The target was FlgN from Halodesulfovibrio, possibly a single domain of the protein. Its binding site was a mostly helical surface with adjoining loops, where aromatic and aliphatic side chains lay among charged ones.

Target sequence: MRVQPMDELITLLSKQAEQIEKLESHAATLAHDPQQIQRYRCILEEKARLLSGLAHLSQPITKKMPPEKATPVQHMLNRFSQSATTSMRIGSPFYMSALLYPQDHQPGQPNDLQLFIQQLKEQE

Starting binder, a 116-residue nanobody: QLQLVESGGGLVQAGGSLRLSCTASGSPYEMGWFRQGPGKEREFVAYIDVEDGDTYYADSVKGRFTISRDNAKNTLYLQMNSLKSEDTAVYYCAALEDVFAIKPVWGKGTRVTVSS

In silico complex, binder last:
């Protein structure tokens, strides 16, 4: 079965978004227990780590895409990964918690990665 | 619901100083500052750790900005000295509502303009 590069990319990014949702849900179960604060912080670090590798992980797929489609995709993925890398260099769980969540994000809305995936799915 | 109100922004000449304040309607957990300049991505500015009070800064502001927190007033401060035109931005206070929060609550922002 032949898989188009855009479909392969959407599959990869969707798996990463699902892992991040699981991490965030797990962190939610820990926040009501003060004895778990370090584990909570470790989960935020893992979220940052997944995002920091996202552009690199995606590169073999985006290289198969026409340049006019690949360039804006690579730019967005690099933005996600650079922000995550900076949050890890600073070592701030507060900054890590803000990854993917702009100041105008409201409950029930997709985060920035989920929104990006939706936009890729809508392209013809 | 936790609400955050920033104040203290304005127009200032390069080399000048401003002090931003952010008052929370409750007792938030972690608090910090982000900013977004014209046509730029939002960037981290400063954070103060709730457990030990240690402070963390973006490299671009280290030595010029000082973050502090008054827990009795539920207020976060950012003292900005030696301001540069590159510091022009909307500054956003952000806070984790409680120990569990996986994303911050944001204020509406306060504008800082640094003229040369």
């Amino acid at each position: 079965m032949r898989v188009q590069p855009m479909d392969e990319l959407i599959t990869l990014l969707s798996k990463q978004a699902e892992q991040i949702e699981k991490l965030e849900s797990h962190a939610a179960t820990l926040a009501h227990d003060p004895q778990q604060i370090q584990r909570y912080r470790c989960i935020l670090e893992e979220k940052a780590r997944l995002l920091s590798g996202l552009a690199h992980l995606s590169q073999p797929i985006t290289k198969k895409m026409p340049p006019e489609k690949a360039t804006p995709v690579q730019h967005m993925l690099n933005r996600f990964s650079q922000s995550a890398t900076t949050s890890m260099r600073i070592g701030s769980p507060f900054y890590m918690s803000a990854l993917l969540y702009p100041q105008d994000h409201q409950p029930g809305q997709p985060n920035d990665l989920q929104l990006f995936i939706q936009q890729l799915k809508e392209q013809e | 619901q936790l609400q955050l109100v920033e104040s203290g922004g304005g127009l200032v000449q390069a080399g000048g100083s401003l002090r931003l304040s952010c008052t929370a309607s409750g007792s938030p957990y972690e608090m910090g500052w982000f900013r977004q300049g014209p046509g730029k991505e939002r960037e981290f500015v400063a954070y103060i750790d709730v457990e030990d009070g240690d402070t963390y800064y973006a490299d671009s502001v280290k030595g010029r900005f000082t973050i502090s927190r008054d827990n009795a007033k539920n207020t976060l401060y950012l003292q900005m000295n030696s301001l540069k035109s590159e510091d022009t931005a909307v500054y956003y206070c952000a806070a984790l509502e409680d120990v569990f929060a996986i994303k911050p609550v944001w204020g509406k922002g306060t504008r800082v303009t640094v003229s040369s």

All structures and binding effects here were inferred by computation, and none was measured. Residues are numbered sequentially along each chain, without an antibody numbering scheme.

At the start, the binder's framework residues Phe34, Phe44 and Tyr47 covered the target's surface around Ile90, Phe94 and Tyr95, while CDR3, its third binding loop, reached the target's Ala31, Tyr40 and Tyr101.

Trial 1 changed the binder's Glu51 to Asp in CDR2 and Asp98 to Asn in CDR3, and predicted affinity stayed about level. The shorter acid lost the salt bridge to the target's Arg41, position 98 had no steady contact in either form, and binder Pro104 picked up target Ser97. The starting design remained the running best.

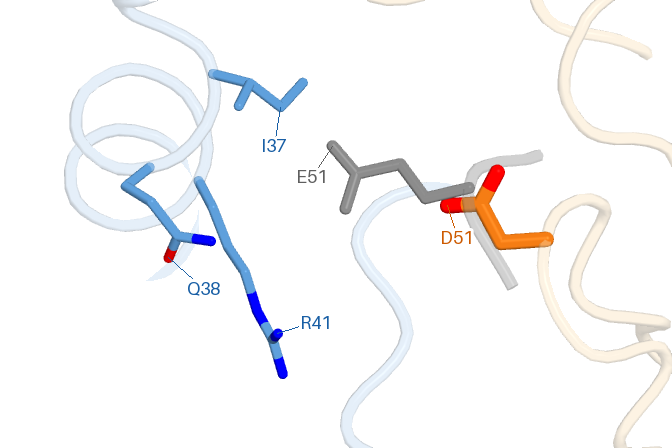
Glu51 to Asp, with the old side chain in gray, the new one in orange, and the target's Ile37, Gln38 and Arg41 in blue. Only one of the repeated predictions is pictured each time, with dashes for its possible hydrogen bonds; the text goes by what most predictions agree on, which may be fewer bonds.

In trial 2, mutating the binder's Asp49 to Tyr lowered predicted affinity. The aspartate, at the edge of CDR2, had only grazed the target's Arg41. The variant could not be placed reliably, so lost charge and added bulk were both possible causes.

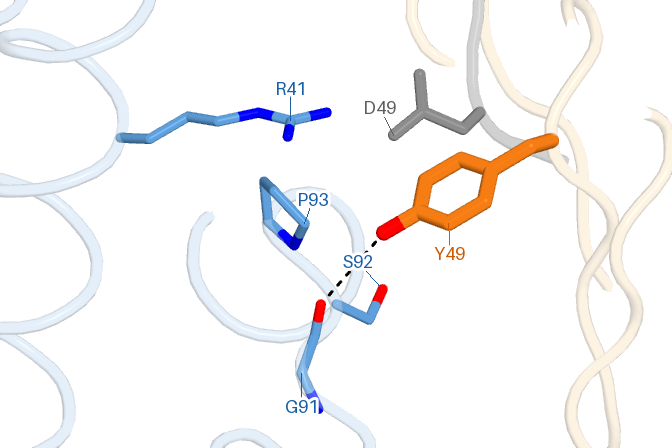
Asp49 to Tyr near the target's Arg41, Ser92 and Pro93.

Trial 3 made Glu51 to Asp alone, leaving predicted affinity essentially unchanged. This time the binder's aspartate kept the salt bridge to target Arg41. Similar outcomes with and without that bridge suggested that it contributed little, and the mutation was not kept.

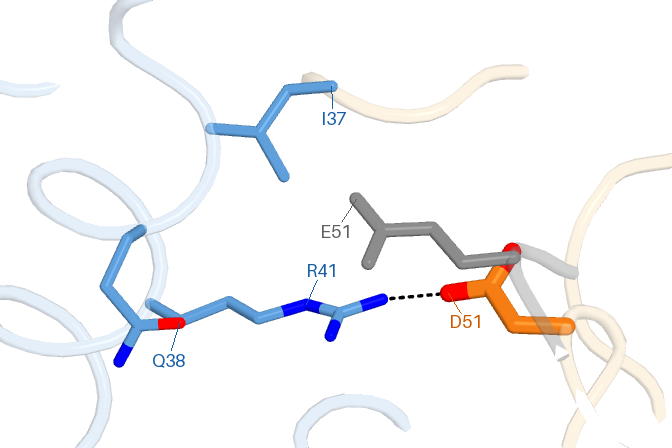
Glu51 to Asp beside the target's Ile37, Gln38 and Arg41.

Trial 4 combined the binder's Gly32 to Glu and Tyr56 to Pro, and predicted affinity fell. Gly32 had lain just within reach of the target's Phe94, and Tyr56 had rested against its Ile90. No dependable pose emerged; a charge beside the phenyl ring or a proline in the strand after CDR2 could each have been responsible.

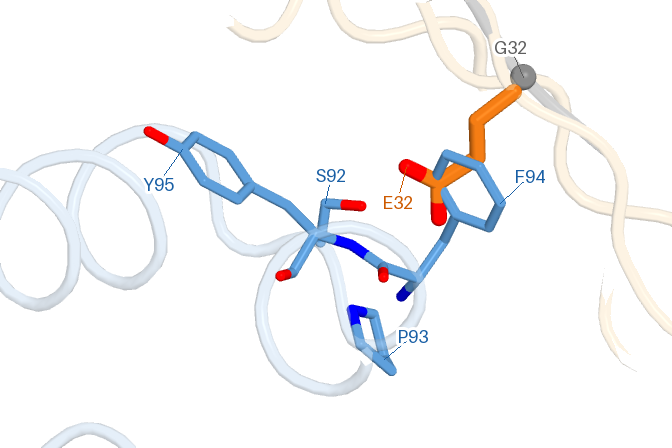
Gly32 to Glu, laid onto the earlier design's pose, with the target's Ser92, Pro93, Phe94 and Tyr95.

With Glu30 to Trp in CDR1 and Lys103 to Arg in CDR3, trial 5 raised predicted affinity. Glu30 had leaned on the target's Phe94, and the tryptophan reached its Tyr40, plausibly a better match for these aromatic surroundings. Arg103 kept the lysine's contact with target Tyr101, extended to Pro107 and hydrogen-bonded to His105. Neither mutation was tested alone, and both entered the running best.

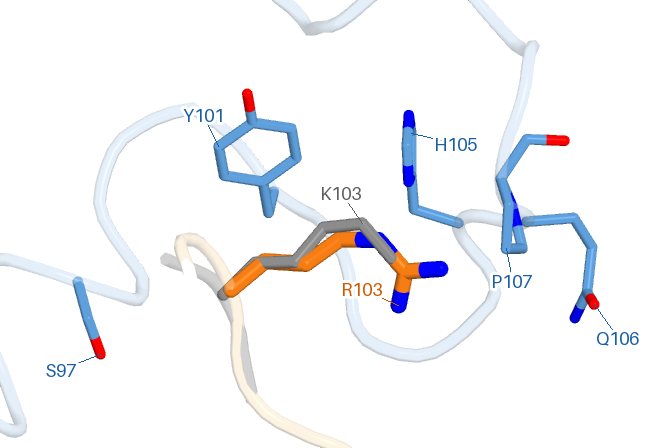
Lys103 to Arg among the target's Tyr101, His105 and Pro107.

Trial 6 changed Phe100 to Met in CDR3. Predicted affinity fell. The ring had spread across the target's Leu30, Ala31, His32, Gln36, Ile37 and Tyr40, whereas methionine missed His32 and Ile37. A narrow, flexible chain probably covered this patch less well.

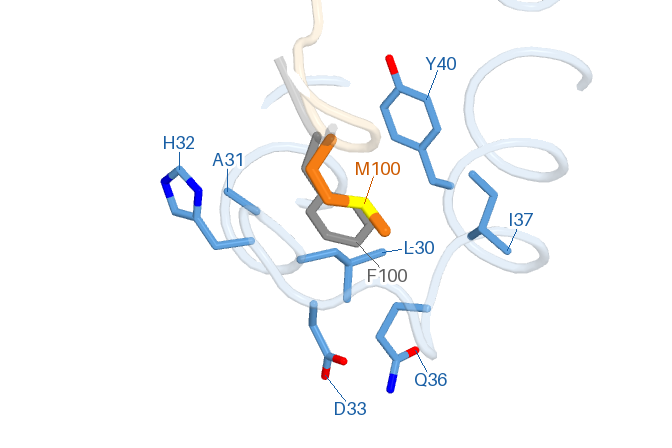
Phe100 to Met against the target's Leu30, Ala31, His32, Gln36, Ile37 and Tyr40.

In trial 7, Ala95 to Ser and Arg103 to Ile, both in CDR3, sent predicted affinity down sharply. Ala95 had only brushed the target's Phe94, while Arg103 had made a hydrogen bond to its His105 that an isoleucine side chain cannot supply. Without a trustworthy pose, the loss could not be divided between them.

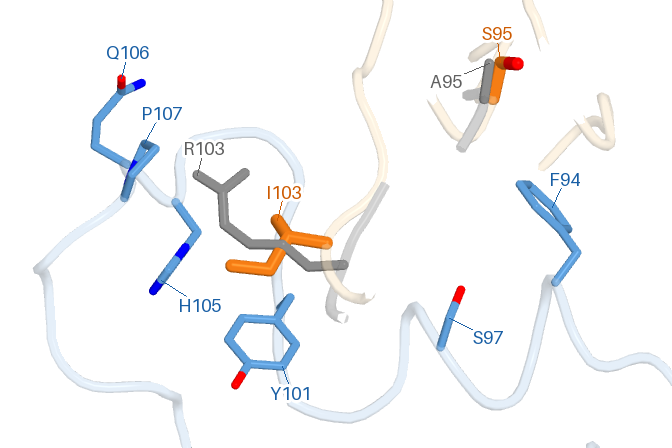
Arg103 to Ile and Ala95 to Ser, with the target's Phe94, Tyr101, His105 and Pro107.

Trial 8 mutated the binder's Tyr56 to Arg, and predicted affinity rose. Arginine preserved the contact with target Ile90 and added a hydrogen bond to its backbone, while binder Val99 gained target Tyr40. A long chain ending in hydrogen-bond donors seemed to suit this spot, and Arg56 joined the running best.

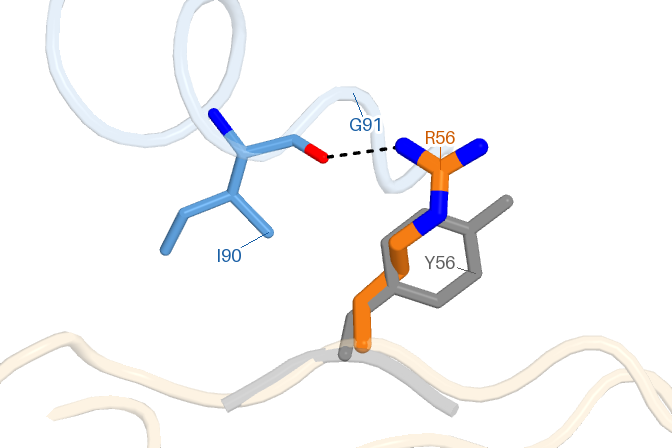
Tyr56 to Arg beside the target's Ile90 and Gly91.

Trial 9 paired Pro28 to Thr in CDR1 with Arg103 to Phe in CDR3, giving a rise in predicted affinity. Neither residue at position 28 held a steady contact. Phe103 gave up the hydrogen bond to target His105 but lay against Tyr101, His105 and Pro107, so ring packing apparently could stand in for that bond. Binder Trp30 also traded target Ile37 for Leu44. Removing the proline may have helped indirectly, and both mutations were carried forward.

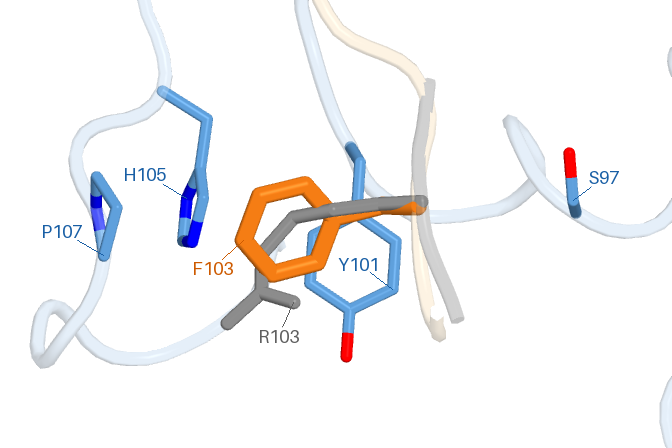
Arg103 to Phe with the target's Ser97, Tyr101, His105 and Pro107.

When trial 10 changed the binder's Gly32 to Pro, predicted affinity fell steeply. Glycine had made only marginal contact with target Phe94, and the variant had no reliable pose. Proline may have crowded that ring or distorted the binder's strand.

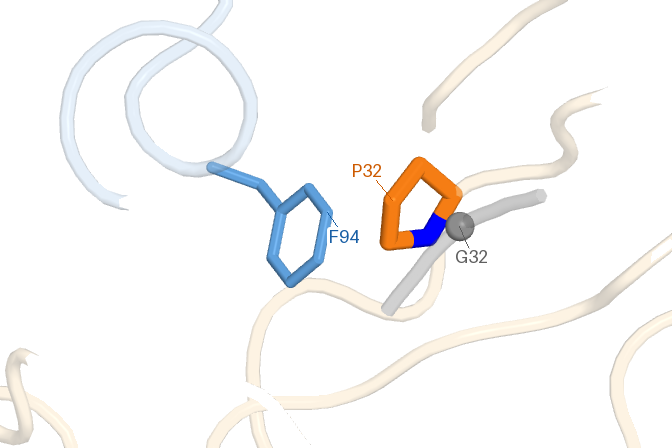
Gly32 to Pro next to the target's Phe94.

Trial 11 returned the binder's Trp30 to Glu and changed its Phe103 to Glu, with a large fall in predicted affinity. Glu30 formed a salt bridge with target Arg41 and still touched Phe94, but lost Tyr40, Leu44 and Pro93. Glu103 kept target Tyr101 and hydrogen-bonded to His105, but lost Pro107. The new polar bonds apparently could not make up for the aromatic surface removed.

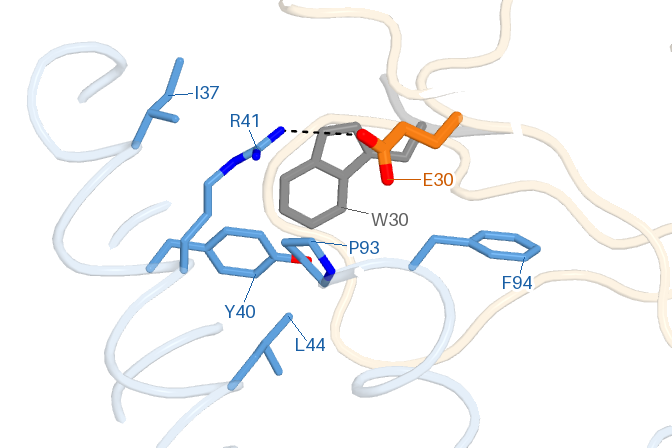
Trp30 to Glu amid the target's Tyr40, Arg41, Leu44, Pro93 and Phe94.

Trial 12 introduced Gly32 to Trp and Phe100 to Ile into the binder. Predicted affinity dropped heavily. The complex could not be modelled with confidence, but tryptophan may not have fitted beside target Phe94, and isoleucine may have covered less of the target patch around Leu30 and Tyr40.

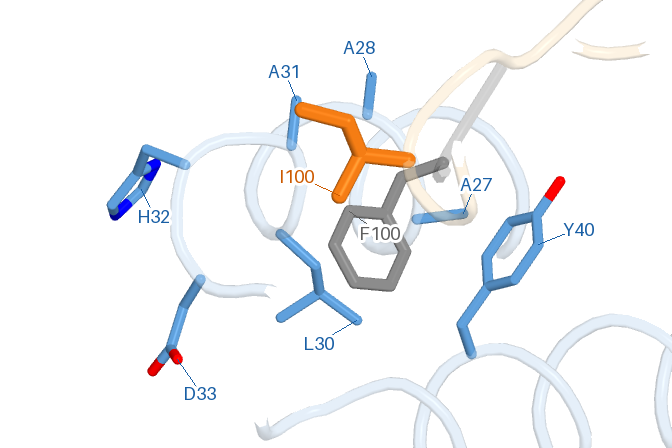
Phe100 to Ile, laid onto the earlier design's pose, with the target's Leu30, Ala31, His32 and Tyr40.

In trial 13, the binder's Tyr47 to Phe and Arg56 to Leu together lowered predicted affinity. Without its hydroxyl, residue 47 kept target Phe94 but lost Ser92. Leu56 touched target Ile90 and Ser92 but could not form arginine's hydrogen bond to the backbone. Either missing polar group may have mattered.

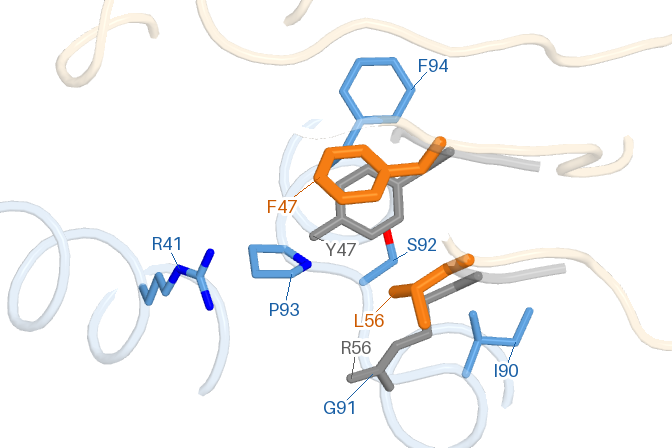
Tyr47 to Phe and Arg56 to Leu near the target's Ile90, Ser92 and Phe94.

Trial 14 changed the binder's Gly32 to Ala and Pro104 to Met, and predicted affinity fell far below that of the running best. Pro104 had sat against the target's Ser97 and Ala98, perhaps also shaping CDR3, and the variant's placement was uncertain. Every design replacing Gly32 had fared worse, consistent with tight space there, although only proline was tested alone.

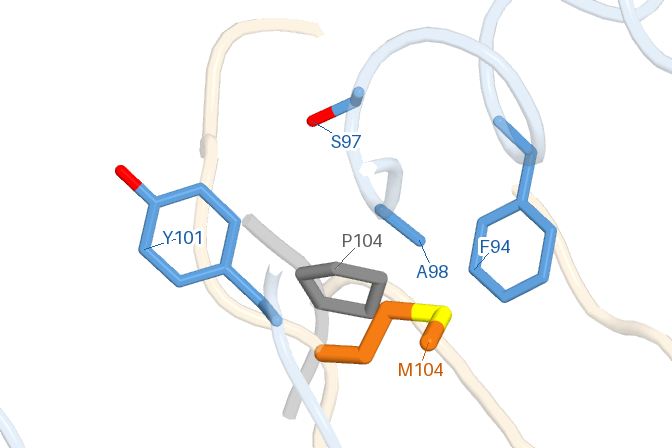
Pro104 to Met by the target's Phe94, Ser97, Ala98 and Tyr101.

Phe100 to Val and Phe103 to Ile, both in CDR3, brought predicted affinity down in trial 15. Val100 retained the target's Leu30, Ala31 and Tyr40 but lost Gln36, and Ile103 reached only its Tyr101. Hydrophobic character alone seemed insufficient, since these branched side chains spanned less than the rings had.

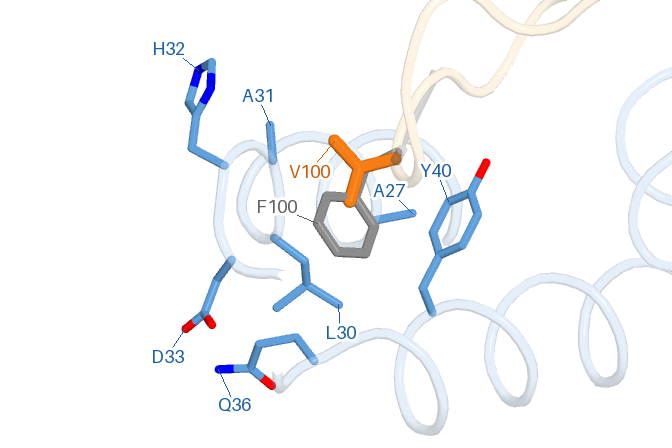
Phe100 to Val facing the target's Leu30, Ala31, Gln36 and Tyr40.

Trial 16 mutated Ala95 to Phe at the base of CDR3, and predicted affinity fell sharply. The ring, like the alanine, scarcely met target Phe94. Elsewhere, binder Tyr29 lost target Ile37, and binder Trp30 shifted from Leu44 to Ile37. The added bulk may have disturbed the neighbouring loops, though these modest shifts did not explain so large a fall.

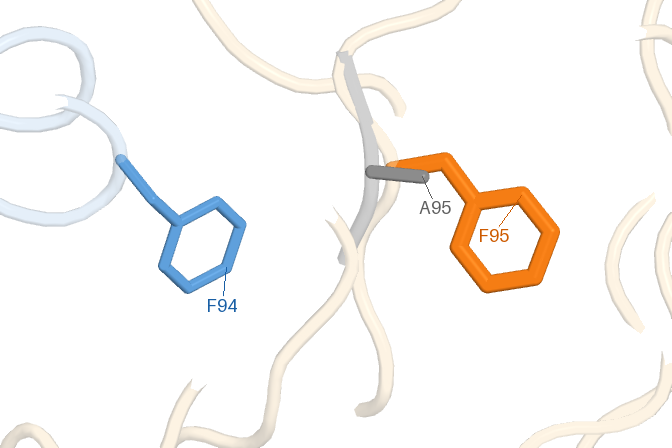
Ala95 to Phe near the target's Phe94.

Trial 17 combined Tyr29 to Leu in CDR1 with Ile102 to Lys in CDR3, and predicted affinity rose. Leu29 kept target Ile37 and added Tyr40. Lys102 lost target Ala28 and Tyr101 but stayed against Glu24, where opposite charges may have helped, although no salt bridge appeared. The binder's Phe44 and Tyr47 also gained target Ser92 and Pro93, respectively. Both mutations were kept, their separate contributions unresolved.

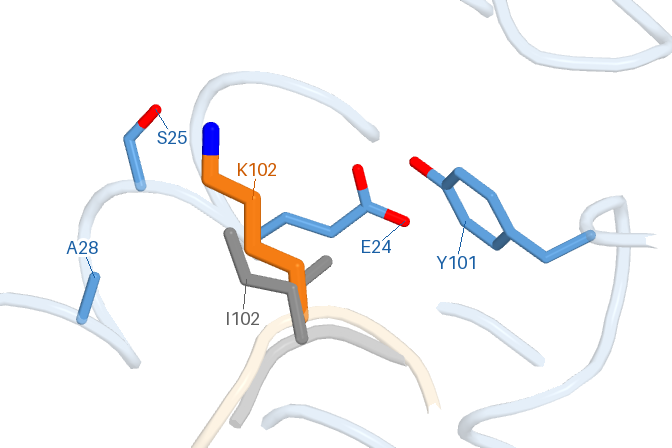
Ile102 to Lys with the target's Glu24, Ser25, Ala28 and Tyr101.

That design was the best overall, with predicted affinity far above the start. It carried Pro28 to Thr, Tyr29 to Leu, Glu30 to Trp, Tyr56 to Arg, Ile102 to Lys and Lys103 to Phe.

Final sequence: QLQLVESGGGLVQAGGSLRLSCTASGSTLWMGWFRQGPGKEREFVAYIDVEDGDTRYADSVKGRFTISRDNAKNTLYLQMNSLKSEDTAVYYCAALEDVFAKFPVWGKGTRVTVSS

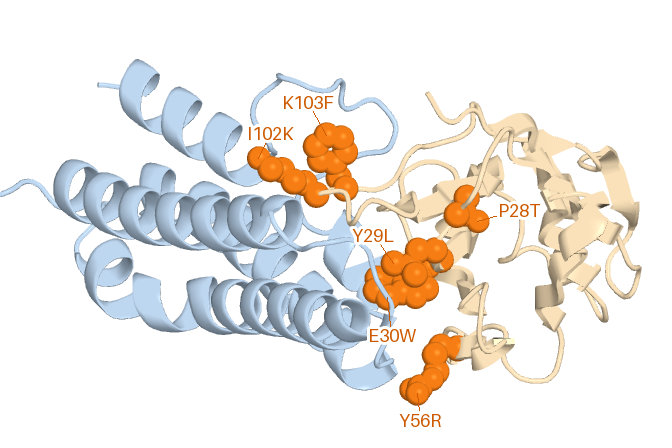
The whole final complex, with the target in pale blue, the binder in pale orange, and side chains that differ from the start as orange spheres.

The predictions favored broad aromatic side chains on the binder: Trp30 against the target's Tyr40, Leu44 and Phe94, Phe100 across its Leu30, Gln36 and Tyr40, and Phe103 along its Tyr101, His105 and Pro107. They also favored Arg56 as a hydrogen-bond donor to the backbone of target Ile90, and the binder's Leu29 and Lys102 as a pair. The binder's Phe34, Phe44, Tyr47 and Pro104 covered the target surface around Phe94 and Ala98. Its Glu41, Asp49 and Asp59 formed salt bridges with target Arg79, Arg41 and Arg89, respectively, though of these only Asp49 was varied. On the binder, the predictions argued against replacing Gly32, enlarging Ala95, or exchanging the rings at 30, 100 and 103 for acidic or smaller aliphatic side chains, even where new polar bonds appeared.